Fitting an antibody to a helical face of an integrase

The target is a site-specific integrase from Bacillaceae, possibly just one domain of it. Its mostly helical binding site poses a mixed chemical problem: greasy and aromatic side chains, which favor burial, lie close to arginines and lysines, which need water or a polar partner. The binder is an antibody Fv, with VH and VL each numbered sequentially along the chain.

Target: MLLKFAYQDFLDDRRFKNTTKANIKNYEMLLGKFIDYCIENQVVNVEDITYSHVRQYLLNCQEKGDKASTINTKLYMSLLPLLN

Starting design: VH: EVQLQESGPSLVKPSQTLSLTCSVTGDSITNGLWSWIRKFPGNKLEYMGYIFGDGSIYYHPSLKSRISITRDTSKNQYYLQLNSVTTEDTATYYCARDVFDYWGQGTSVTVSS VL: DIVLTQSPATLSVTPGDSVSLSCRASQSDIAYVHWYQQKSHESPRLLIKYDDKLDSGIPSRFSGSGSGTDFTLSINSVETEDFGMYFCQQSDSLPFTFGGGTKLEIK

In silico complex, binder last:
Amino acid sequence: MLLKFAYQDFLDDRRFKNTTKANIKNYEMLLGKFIDYCIENQVVNVEDITYSHVRQYLLNCQEKGDKASTINTKLYMSLLPLLN
Amino acid sequence: EVQLQESGPSLVKPSQTLSLTCSVTGDSITNGLWSWIRKFPGNKLEYMGYIFGDGSIYYHPSLKSRISITRDTSKNQYYLQLNSVTTEDTATYYCARDVFDYWGQGTSVTVSS
Amino acid sequence: DIVLTQSPATLSVTPGDSVSLSCRASQSDIAYVHWYQQKSHESPRLLIKYDDKLDSGIPSRFSGSGSGTDFTLSINSVETEDFGMYFCQQSDSLPFTFGGGTKLEIK
Repeated sequence: MLLKFAYQDFLDDRRFKNTTKANIKNYEMLLGKFIDYCIENQVVNVEDITYSHVRQYLLNCQEKGDKASTINTKLYMSLLPLLN
Repeated sequence: EVQLQESGPSLVKPSQTLSLTCSVTGDSITNGLWSWIRKFPGNKLEYMGYIFGDGSIYYHPSLKSRISITRDTSKNQYYLQLNSVTTEDTATYYCARDVFDYWGQGTSVTVSS
Repeated sequence: DIVLTQSPATLSVTPGDSVSLSCRASQSDIAYVHWYQQKSHESPRLLIKYDDKLDSGIPSRFSGSGSGTDFTLSINSVETEDFGMYFCQQSDSLPFTFGGGTKLEIK
């Protein structure tokens, strides 16, 4: 499945099940950059995403300290439903 | 196949430190979310905290003053330490991955004089 | 913390009956609820993930539904192997929390 379409399907599912616009915007901000990173690195299918891709993206973000760790954890937890 | 297994003492005296090990095979603890969860007598489950693949940690606020979660990535193990235990810490302790597709077998810990 | 209230506490059924187990959250907009089965002397087993997705290897007689504050685990035609404890769990916010459980008993 193309990653771009799986991401859009994920967002549509959240809109139908989750009534707050703030939660949807958090998904868009957090996941959108990761999806762009994957496409730039020739990872275009959902089935091709690995834990190594997630780790490499987080390392490239150059965020440090407790705030960076919190952002990384939130990204990972947001990705699990998309990848499953 | 991902497998998790808890190990440690089954009996701990009040005021001592409970120390448990989770040994992981089939996946690296540097990937994903690695948690400790306990089940009290009476079937009450409590989330205790995690160590994330990047080494960052979370502790349940009620345990924060006495819990420590650490890891040894060369052994692919992560650890629970719970200080100053009381009989109220008597439970079955589980390690688990993510939310929560793999669980260890559980280890029963009794805190008693 | 988000409180998950499961009902009924105990449900006694005959094999072949269909049942629904309830999980109600103390806050609206719960992003995800997961369901686990735990039989005597076993670890919890993930059944339903992310509200309504069947985990790999779980029989299709299990299904999840709901959103907002009300979530349901359904078992179509209960089998004798299905008895045990059932727990819901939310992963919307830390700390993650579990419901108090429903005991499914086979008559």

All the structures and outcomes here come from computer prediction, and none has been measured.

At the start, VH sits against target Tyr51 and the stretch from Ser69 to Leu80, while VL covers target Arg14, Lys17, Thr20, Leu80 and Pro81. Each variant is compared with the parent, meaning the best design so far.

If we change VH Asp98 to Leu, VH Val99 to Met and VL Ala31 to Val, is the binder stronger or weaker? Prediction: much weaker.

In the parent, Asp98 in CDR-H3 hydrogen-bonds to target Tyr76 and touches Leu80, Val99 rests on target Met77, and the Ala31 backbone bonds to target Arg14. The variant cannot be placed reliably on the target. Leucine has no way to make aspartate's hydrogen bond, which may matter, but the swaps cannot be judged separately.

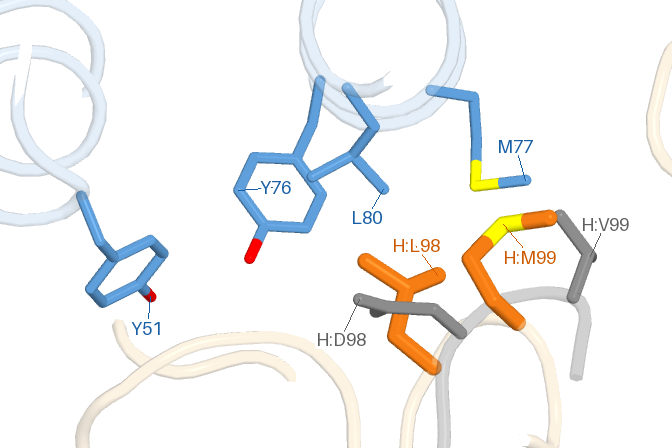
VH Asp98 to Leu and Val99 to Met near target Tyr76, Met77 and Leu80, with old side chains gray, new ones orange and target residues blue. Throughout, dashed lines are the polar contacts of just the one model drawn; only those that persist from model to model count as bonds in the text.

With VH Phe52 to Tyr and VL Tyr32 to Leu, does the binder hold on any differently? Prediction: yes, it loses much of its hold.

Phe52 in CDR-H2 lies against target Asn72, Thr73 and Tyr76, and Tyr32 in CDR-L1 against target Arg14 and Pro81. One ring gains a hydroxyl that needs room and a partner, while the other disappears. Either could be costly, and no trustworthy pose emerges to say which.

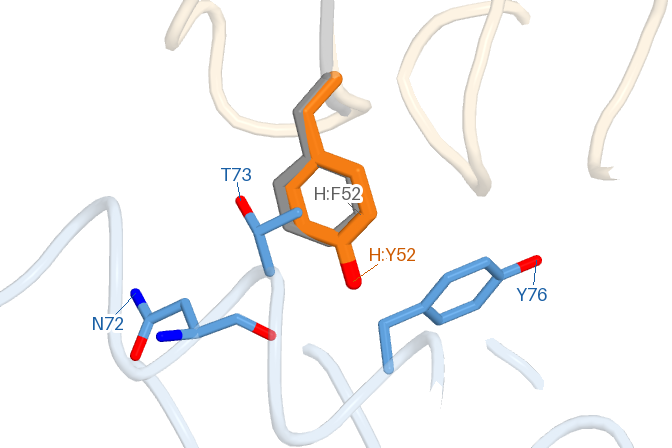
VH Phe52 to Tyr, laid onto the parent's pose, with target Asn72, Thr73 and Tyr76.

Could you tell me whether VH Asp54 to Asn with VH Arg97 to Tyr improves affinity? Prediction: no, affinity drops sharply.

Asp54 in CDR-H2 hydrogen-bonds to target Asn72, while Arg97 has no lasting contact with the target. The variant's placement is uncertain. Asparagine keeps aspartate's size, whereas a ring at the base of CDR-H3 might reshape that loop, though this pair alone cannot assign blame.

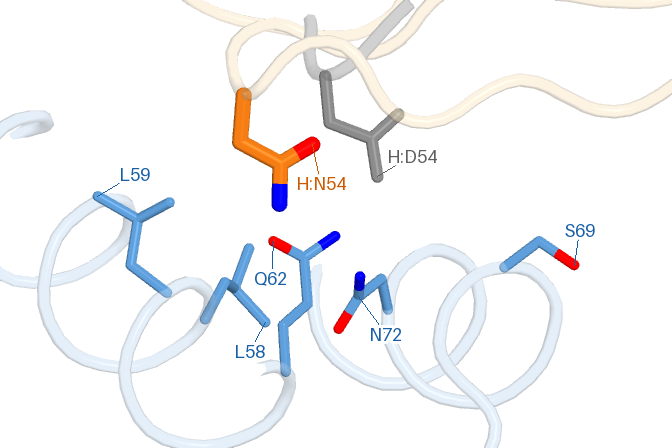
VH Asp54 to Asn, with target Leu58, Leu59, Gln62, Ser69 and Asn72.

How is binding affected by VH Thr30 to Leu, VH Tyr50 to Asp and VL Tyr50 to Leu? Prediction: very negatively.

Thr30 only grazes target Arg55, but VH Tyr50 packs against target Thr73, and VL Tyr50 covers target Leu80 and Pro81. Giving up a broad ring on each chain plausibly removes useful packing, although there is no dependable structure to check.

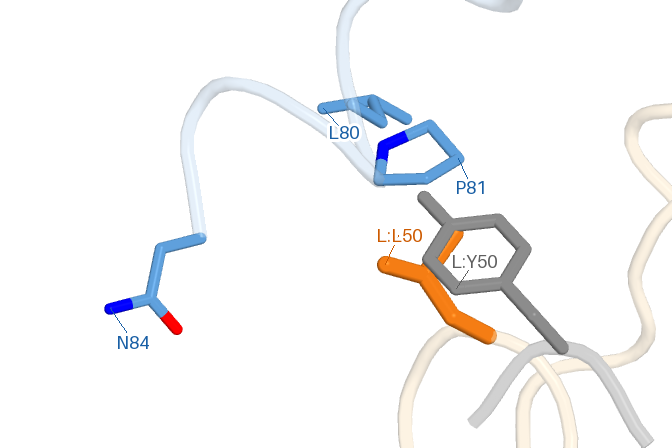
VL Tyr50 to Leu, with target Leu80, Pro81 and Asn84.

Do VH Phe52 to Leu, VL Asp29 to Val and VL Tyr32 to Asn weaken or strengthen binding? Prediction: they weaken it greatly.

The Phe52 and Tyr32 rings give way to smaller groups, and Asp29, which touches target Thr20 from CDR-L1, becomes nonpolar. Again the binding mode is unresolved, so the cost belongs to the set.

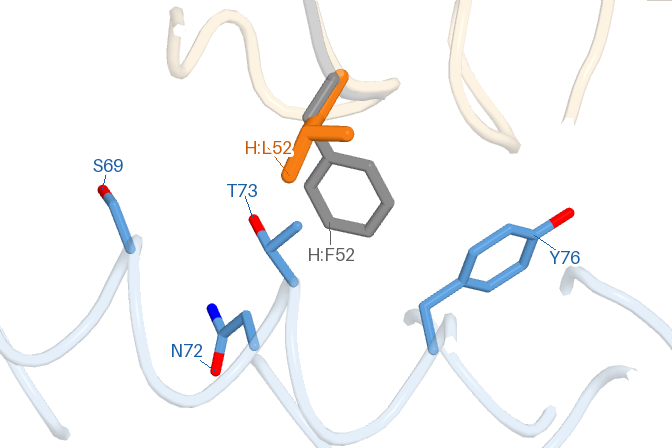
VH Phe52 to Leu, laid onto the parent's pose, with target Ser69, Asn72, Thr73 and Tyr76.

Is the variant with VH Leu33 to Tyr and VH Phe52 to Asn an improvement or a regression? Prediction: a large regression.

Leu33 in CDR-H1 brushes target Thr73, Tyr76 and Met77, next to the patch under Phe52. Tyrosine may crowd that spot, and asparagine offers less packing surface than phenylalanine. With no reliable pose, both remain guesses.

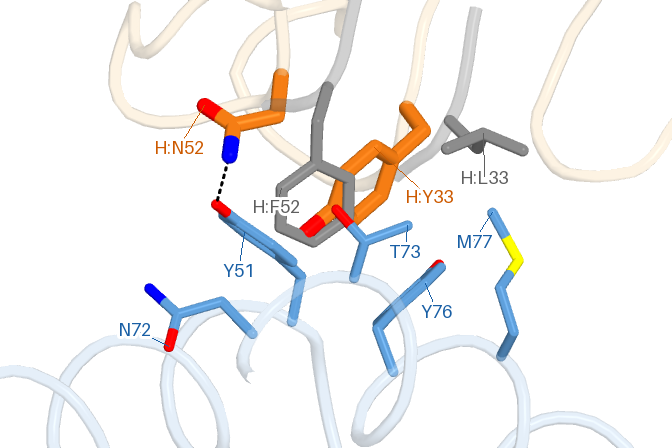
VH Leu33 to Tyr and Phe52 to Asn, with target Asn72, Thr73, Tyr76 and Met77.

Would you call the binder stronger or weaker after VL Asp51 to Glu? Prediction: neither; it is comparable to before.

Asp51 in CDR-L2 forms a salt bridge with target Arg14. Glutamate carries the same charge one carbon farther out and reaches target Lys17 too. VL Tyr32 also picks up target Tyr27, and VL Ser67 bonds to the Lys17 backbone. These additions bring no clear gain, and the starting design remains the parent.

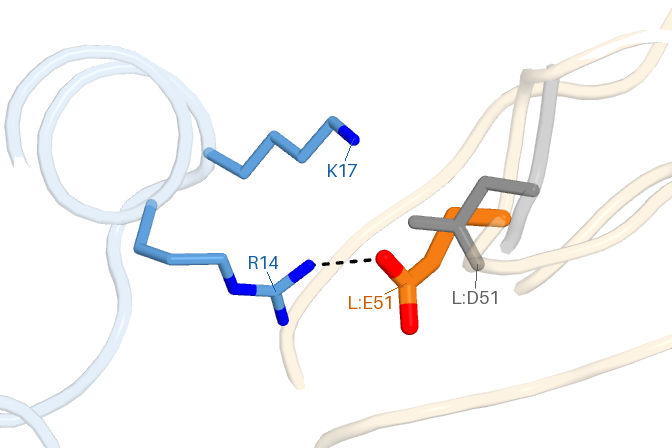
VL Asp51 to Glu, with target Arg14 and Lys17.

If we swap VH Gly32 to His, VH Ser56 to Thr and VL Tyr32 to His, does the grip change? Prediction: not really; it is about the same.

Gly32 hardly reaches target Tyr76, whereas histidine there packs against target Tyr51 and hydrogen-bonds to it. Thr56 gives up serine's contact with target Ser69, and VL His32 meets target Ser78 in place of Arg14 and Pro81. Gains and losses may cancel, and none of these swaps is kept.

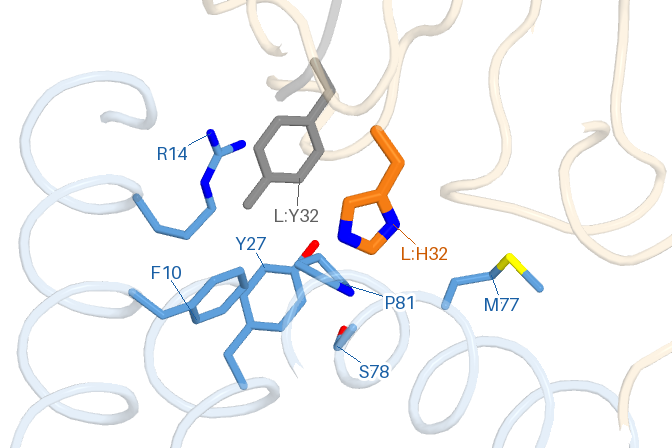
VL Tyr32 to His, with target Arg14, Tyr27, Ser78 and Pro81.

Does pairing VH Asp54 to Asn with VL Asp51 to Glu improve affinity? Prediction: yes, affinity improves.

Glu51 again bridges target Arg14 and Lys17. Asn54 loses aspartate's hydrogen bond to target Asn72 and now only skims it, while VH Phe52 slips off target Thr73. Since Glu51 alone changes little, Asn54 makes the difference in this background, though the contacts do not show why. The result also points to Arg97 to Tyr as the likelier trouble in the earlier pair. This variant becomes the parent.

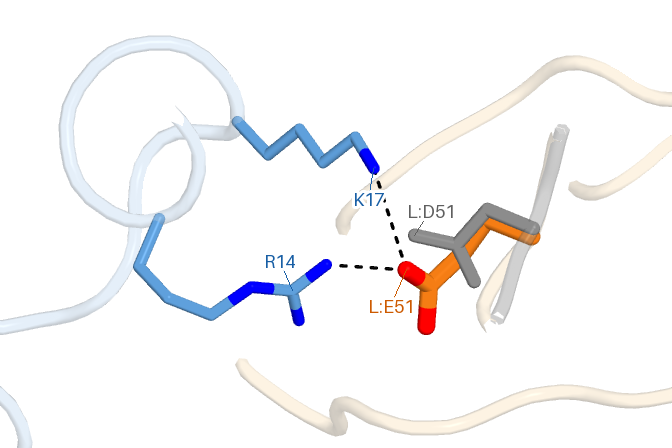
VL Asp51 to Glu, shown beside target Arg14 and Lys17.

What does VL Tyr50 to Arg do to binding? Prediction: it makes it worse.

This CDR-L2 tyrosine lies across target Leu80 and Pro81. Arginine keeps Pro81 and bonds through its backbone to target Lys17, but lets go of Leu80. New contacts elsewhere, including VH Asn54 with target Leu59 and Gln62, do not compensate. A flexible cation is probably a poorer cover than a ring for a nonpolar patch near a lysine.

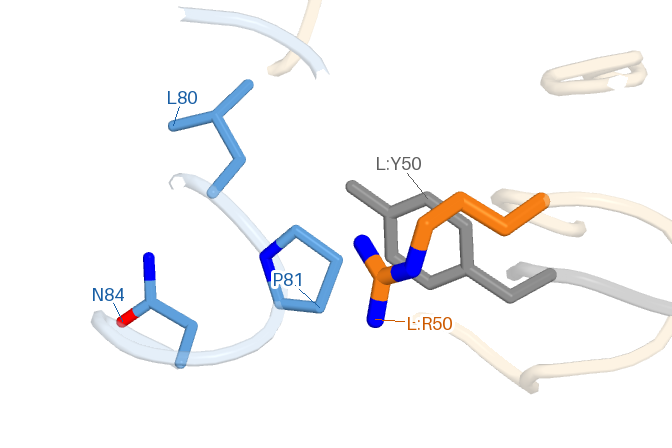
VL Tyr50 to Arg, with target Leu80, Pro81 and Asn84.

Does VL Glu51 to Ala weaken or strengthen binding? Prediction: it weakens it severely.

Alanine cannot make the salt bridges to target Arg14 and Lys17, and the complex no longer settles into a credible pose. With aspartate and glutamate performing alike, the negative charge seems to matter more than the length.

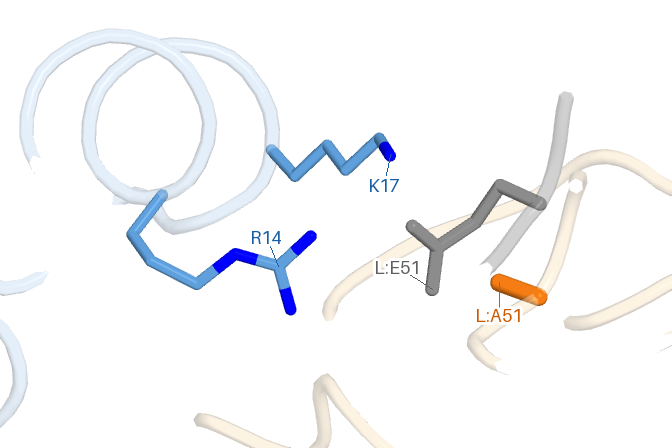
VL Glu51 to Ala, with target Arg14 and Lys17.

Is VH Phe52 to Pro an improvement or a regression over the parent? Prediction: a regression.

In this parent, Phe52 packs against target Leu58, Asn72 and Tyr76. Proline keeps no stable contact, and a new touch between VH Asn54 and target Arg55 does not make up for it. The lost ring is the likely cause, though proline may also bend the loop.

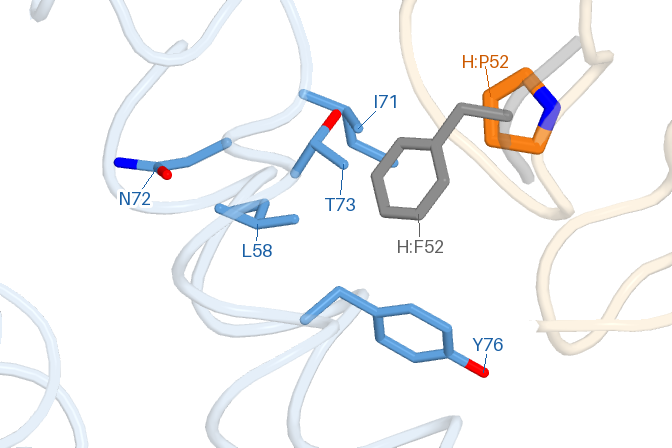
VH Phe52 to Pro, with target Leu58, Asn72, Thr73 and Tyr76.

If VH Gly53 becomes Leu, is the result stronger or weaker? Prediction: much stronger.

Glycine leaves this CDR-H2 position out of regular contact. Leucine reaches target Arg55 and Tyr76, apparently filling vacant space between their helices; arginine's long carbon stem and tyrosine's ring both make good packing surfaces. Across the interface, VL Tyr32 and Ser91 close onto target Met77, and VL Tyr50 leaves Leu80 and bonds to the Met77 backbone. Leu53 joins the parent.

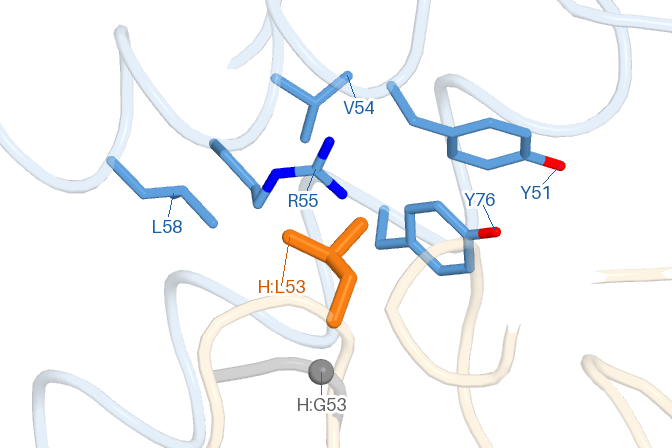
VH Gly53 to Leu, with target Val54, Arg55, Leu58 and Tyr76.

With VH Asn31 to Met and VL Tyr50 to Arg, does the binder hold on differently? Prediction: yes, its hold is far poorer.

Met31 in CDR-H1 still touches target Tyr51 but lacks asparagine's hydrogen bond to target Arg55. Arg50 retains target Lys17 and Pro81 but loses the bond to the Met77 backbone, and VL Ser91 also leaves Met77. Arginine is unfavorable alone in the previous parent, so methionine's share is uncertain.

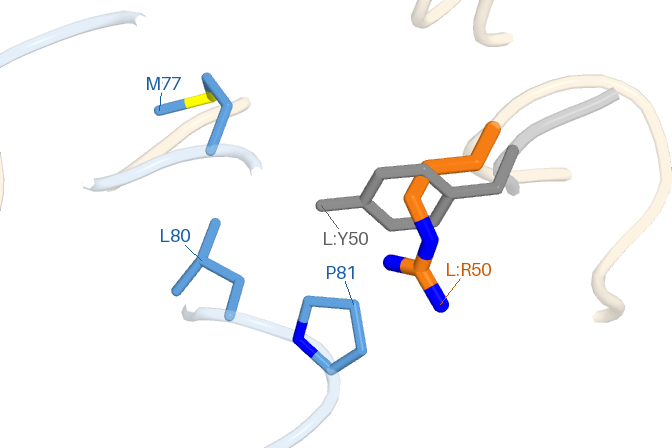
VL Tyr50 to Arg, with target Met77, Leu80 and Pro81.

Could VL Asp29 to Ile improve affinity? Prediction: no, affinity falls steeply.

In this parent, Asp29 nestles against the target loop at Thr19 and Thr20 and hydrogen-bonds to Thr20 and Asn23. Isoleucine is similar in size, but its side chain cannot accept hydrogen bonds, and it loses contact. VL Glu51 also loses its bridge to target Arg14, and VL Tyr32 leaves target Phe10, suggesting that Asp29 helps position the surrounding VL loops.

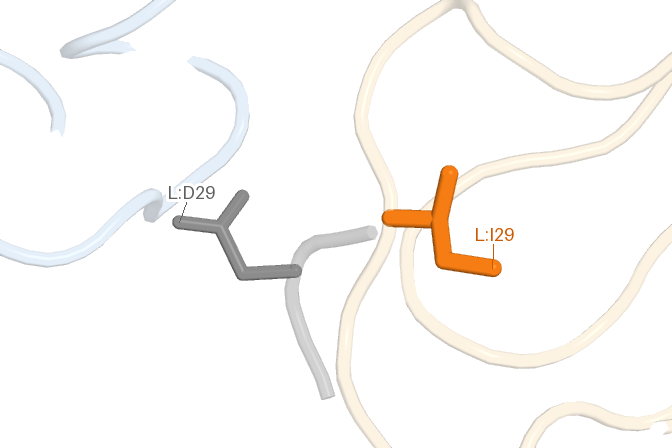
VL Asp29 to Ile, with the parent laid onto the variant's pose.

How does binding respond to VH Thr30 to Ala, VH Phe100 to Leu and VL Ser93 to Glu? Prediction: positively.

Ala30 preserves threonine's bond to target Arg55, which comes from the backbone. Position 100 has no persistent target contact before or after, and Glu93 in CDR-L3 just reaches target Thr70. Elsewhere, the VH Leu53 backbone bonds to Arg55 and VH Asn54 settles on target Leu58 and Leu59, while VH Tyr50 loses a hydrogen bond to target Thr73. The benefit may be an indirect reseating of CDR-H2, with no single swap earning the credit. All three are kept.

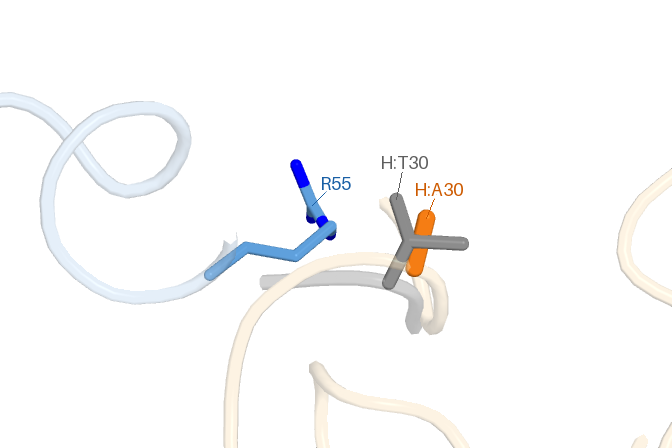
VH Thr30 to Ala, with target Arg55.

That variant is the best overall. It carries VH Ala30, Leu53, Asn54 and Leu100 with VL Glu51 and Glu93, and is predicted to bind far better than the start, with a confidently modelled interface.

Final design: VH: EVQLQESGPSLVKPSQTLSLTCSVTGDSIANGLWSWIRKFPGNKLEYMGYIFLNGSIYYHPSLKSRISITRDTSKNQYYLQLNSVTTEDTATYYCARDVLDYWGQGTSVTVSS VL: DIVLTQSPATLSVTPGDSVSLSCRASQSDIAYVHWYQQKSHESPRLLIKYEDKLDSGIPSRFSGSGSGTDFTLSINSVETEDFGMYFCQQSDELPFTFGGGTKLEIK

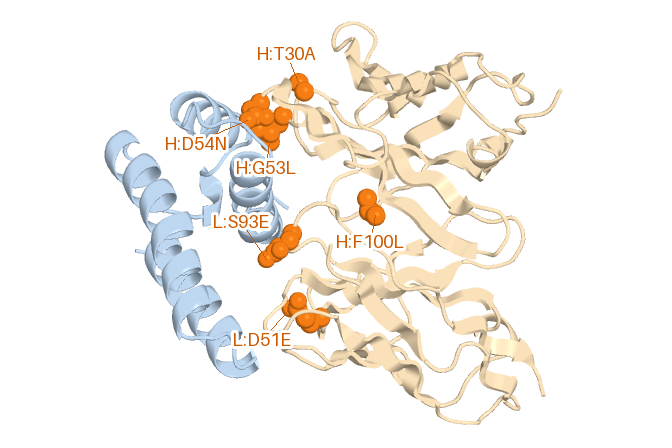
The whole final complex, with the target pale blue, the binder pale orange and side chains that differ from the start as orange spheres.

So what does this target want? On VH, the predictions favor filling the surface around target Val54, Arg55, Leu58 and Tyr76, with leucine at 53 and phenylalanine at 52. Neutral asparagine is preferred to aspartate at 54, at least alongside VL Glu51. VH Asn31 bonds to target Arg55, Asp98 bonds to Tyr76 and Val99 packs on Met77, though none of these three is tested alone.

On VL, the predictions favor an acid at 51 facing target Arg14 and Lys17, aspartate at 29 bonding to target Thr20 and Asn23, and tyrosine at 50 over target Met77 and Pro81. They argue against proline at VH 52, arginine at VL 50, and trading either of those VL acids for a nonpolar side chain. Added hydrophobic bulk is favored where it fills a gap, and disfavored where it displaces a working salt bridge or hydrogen bond.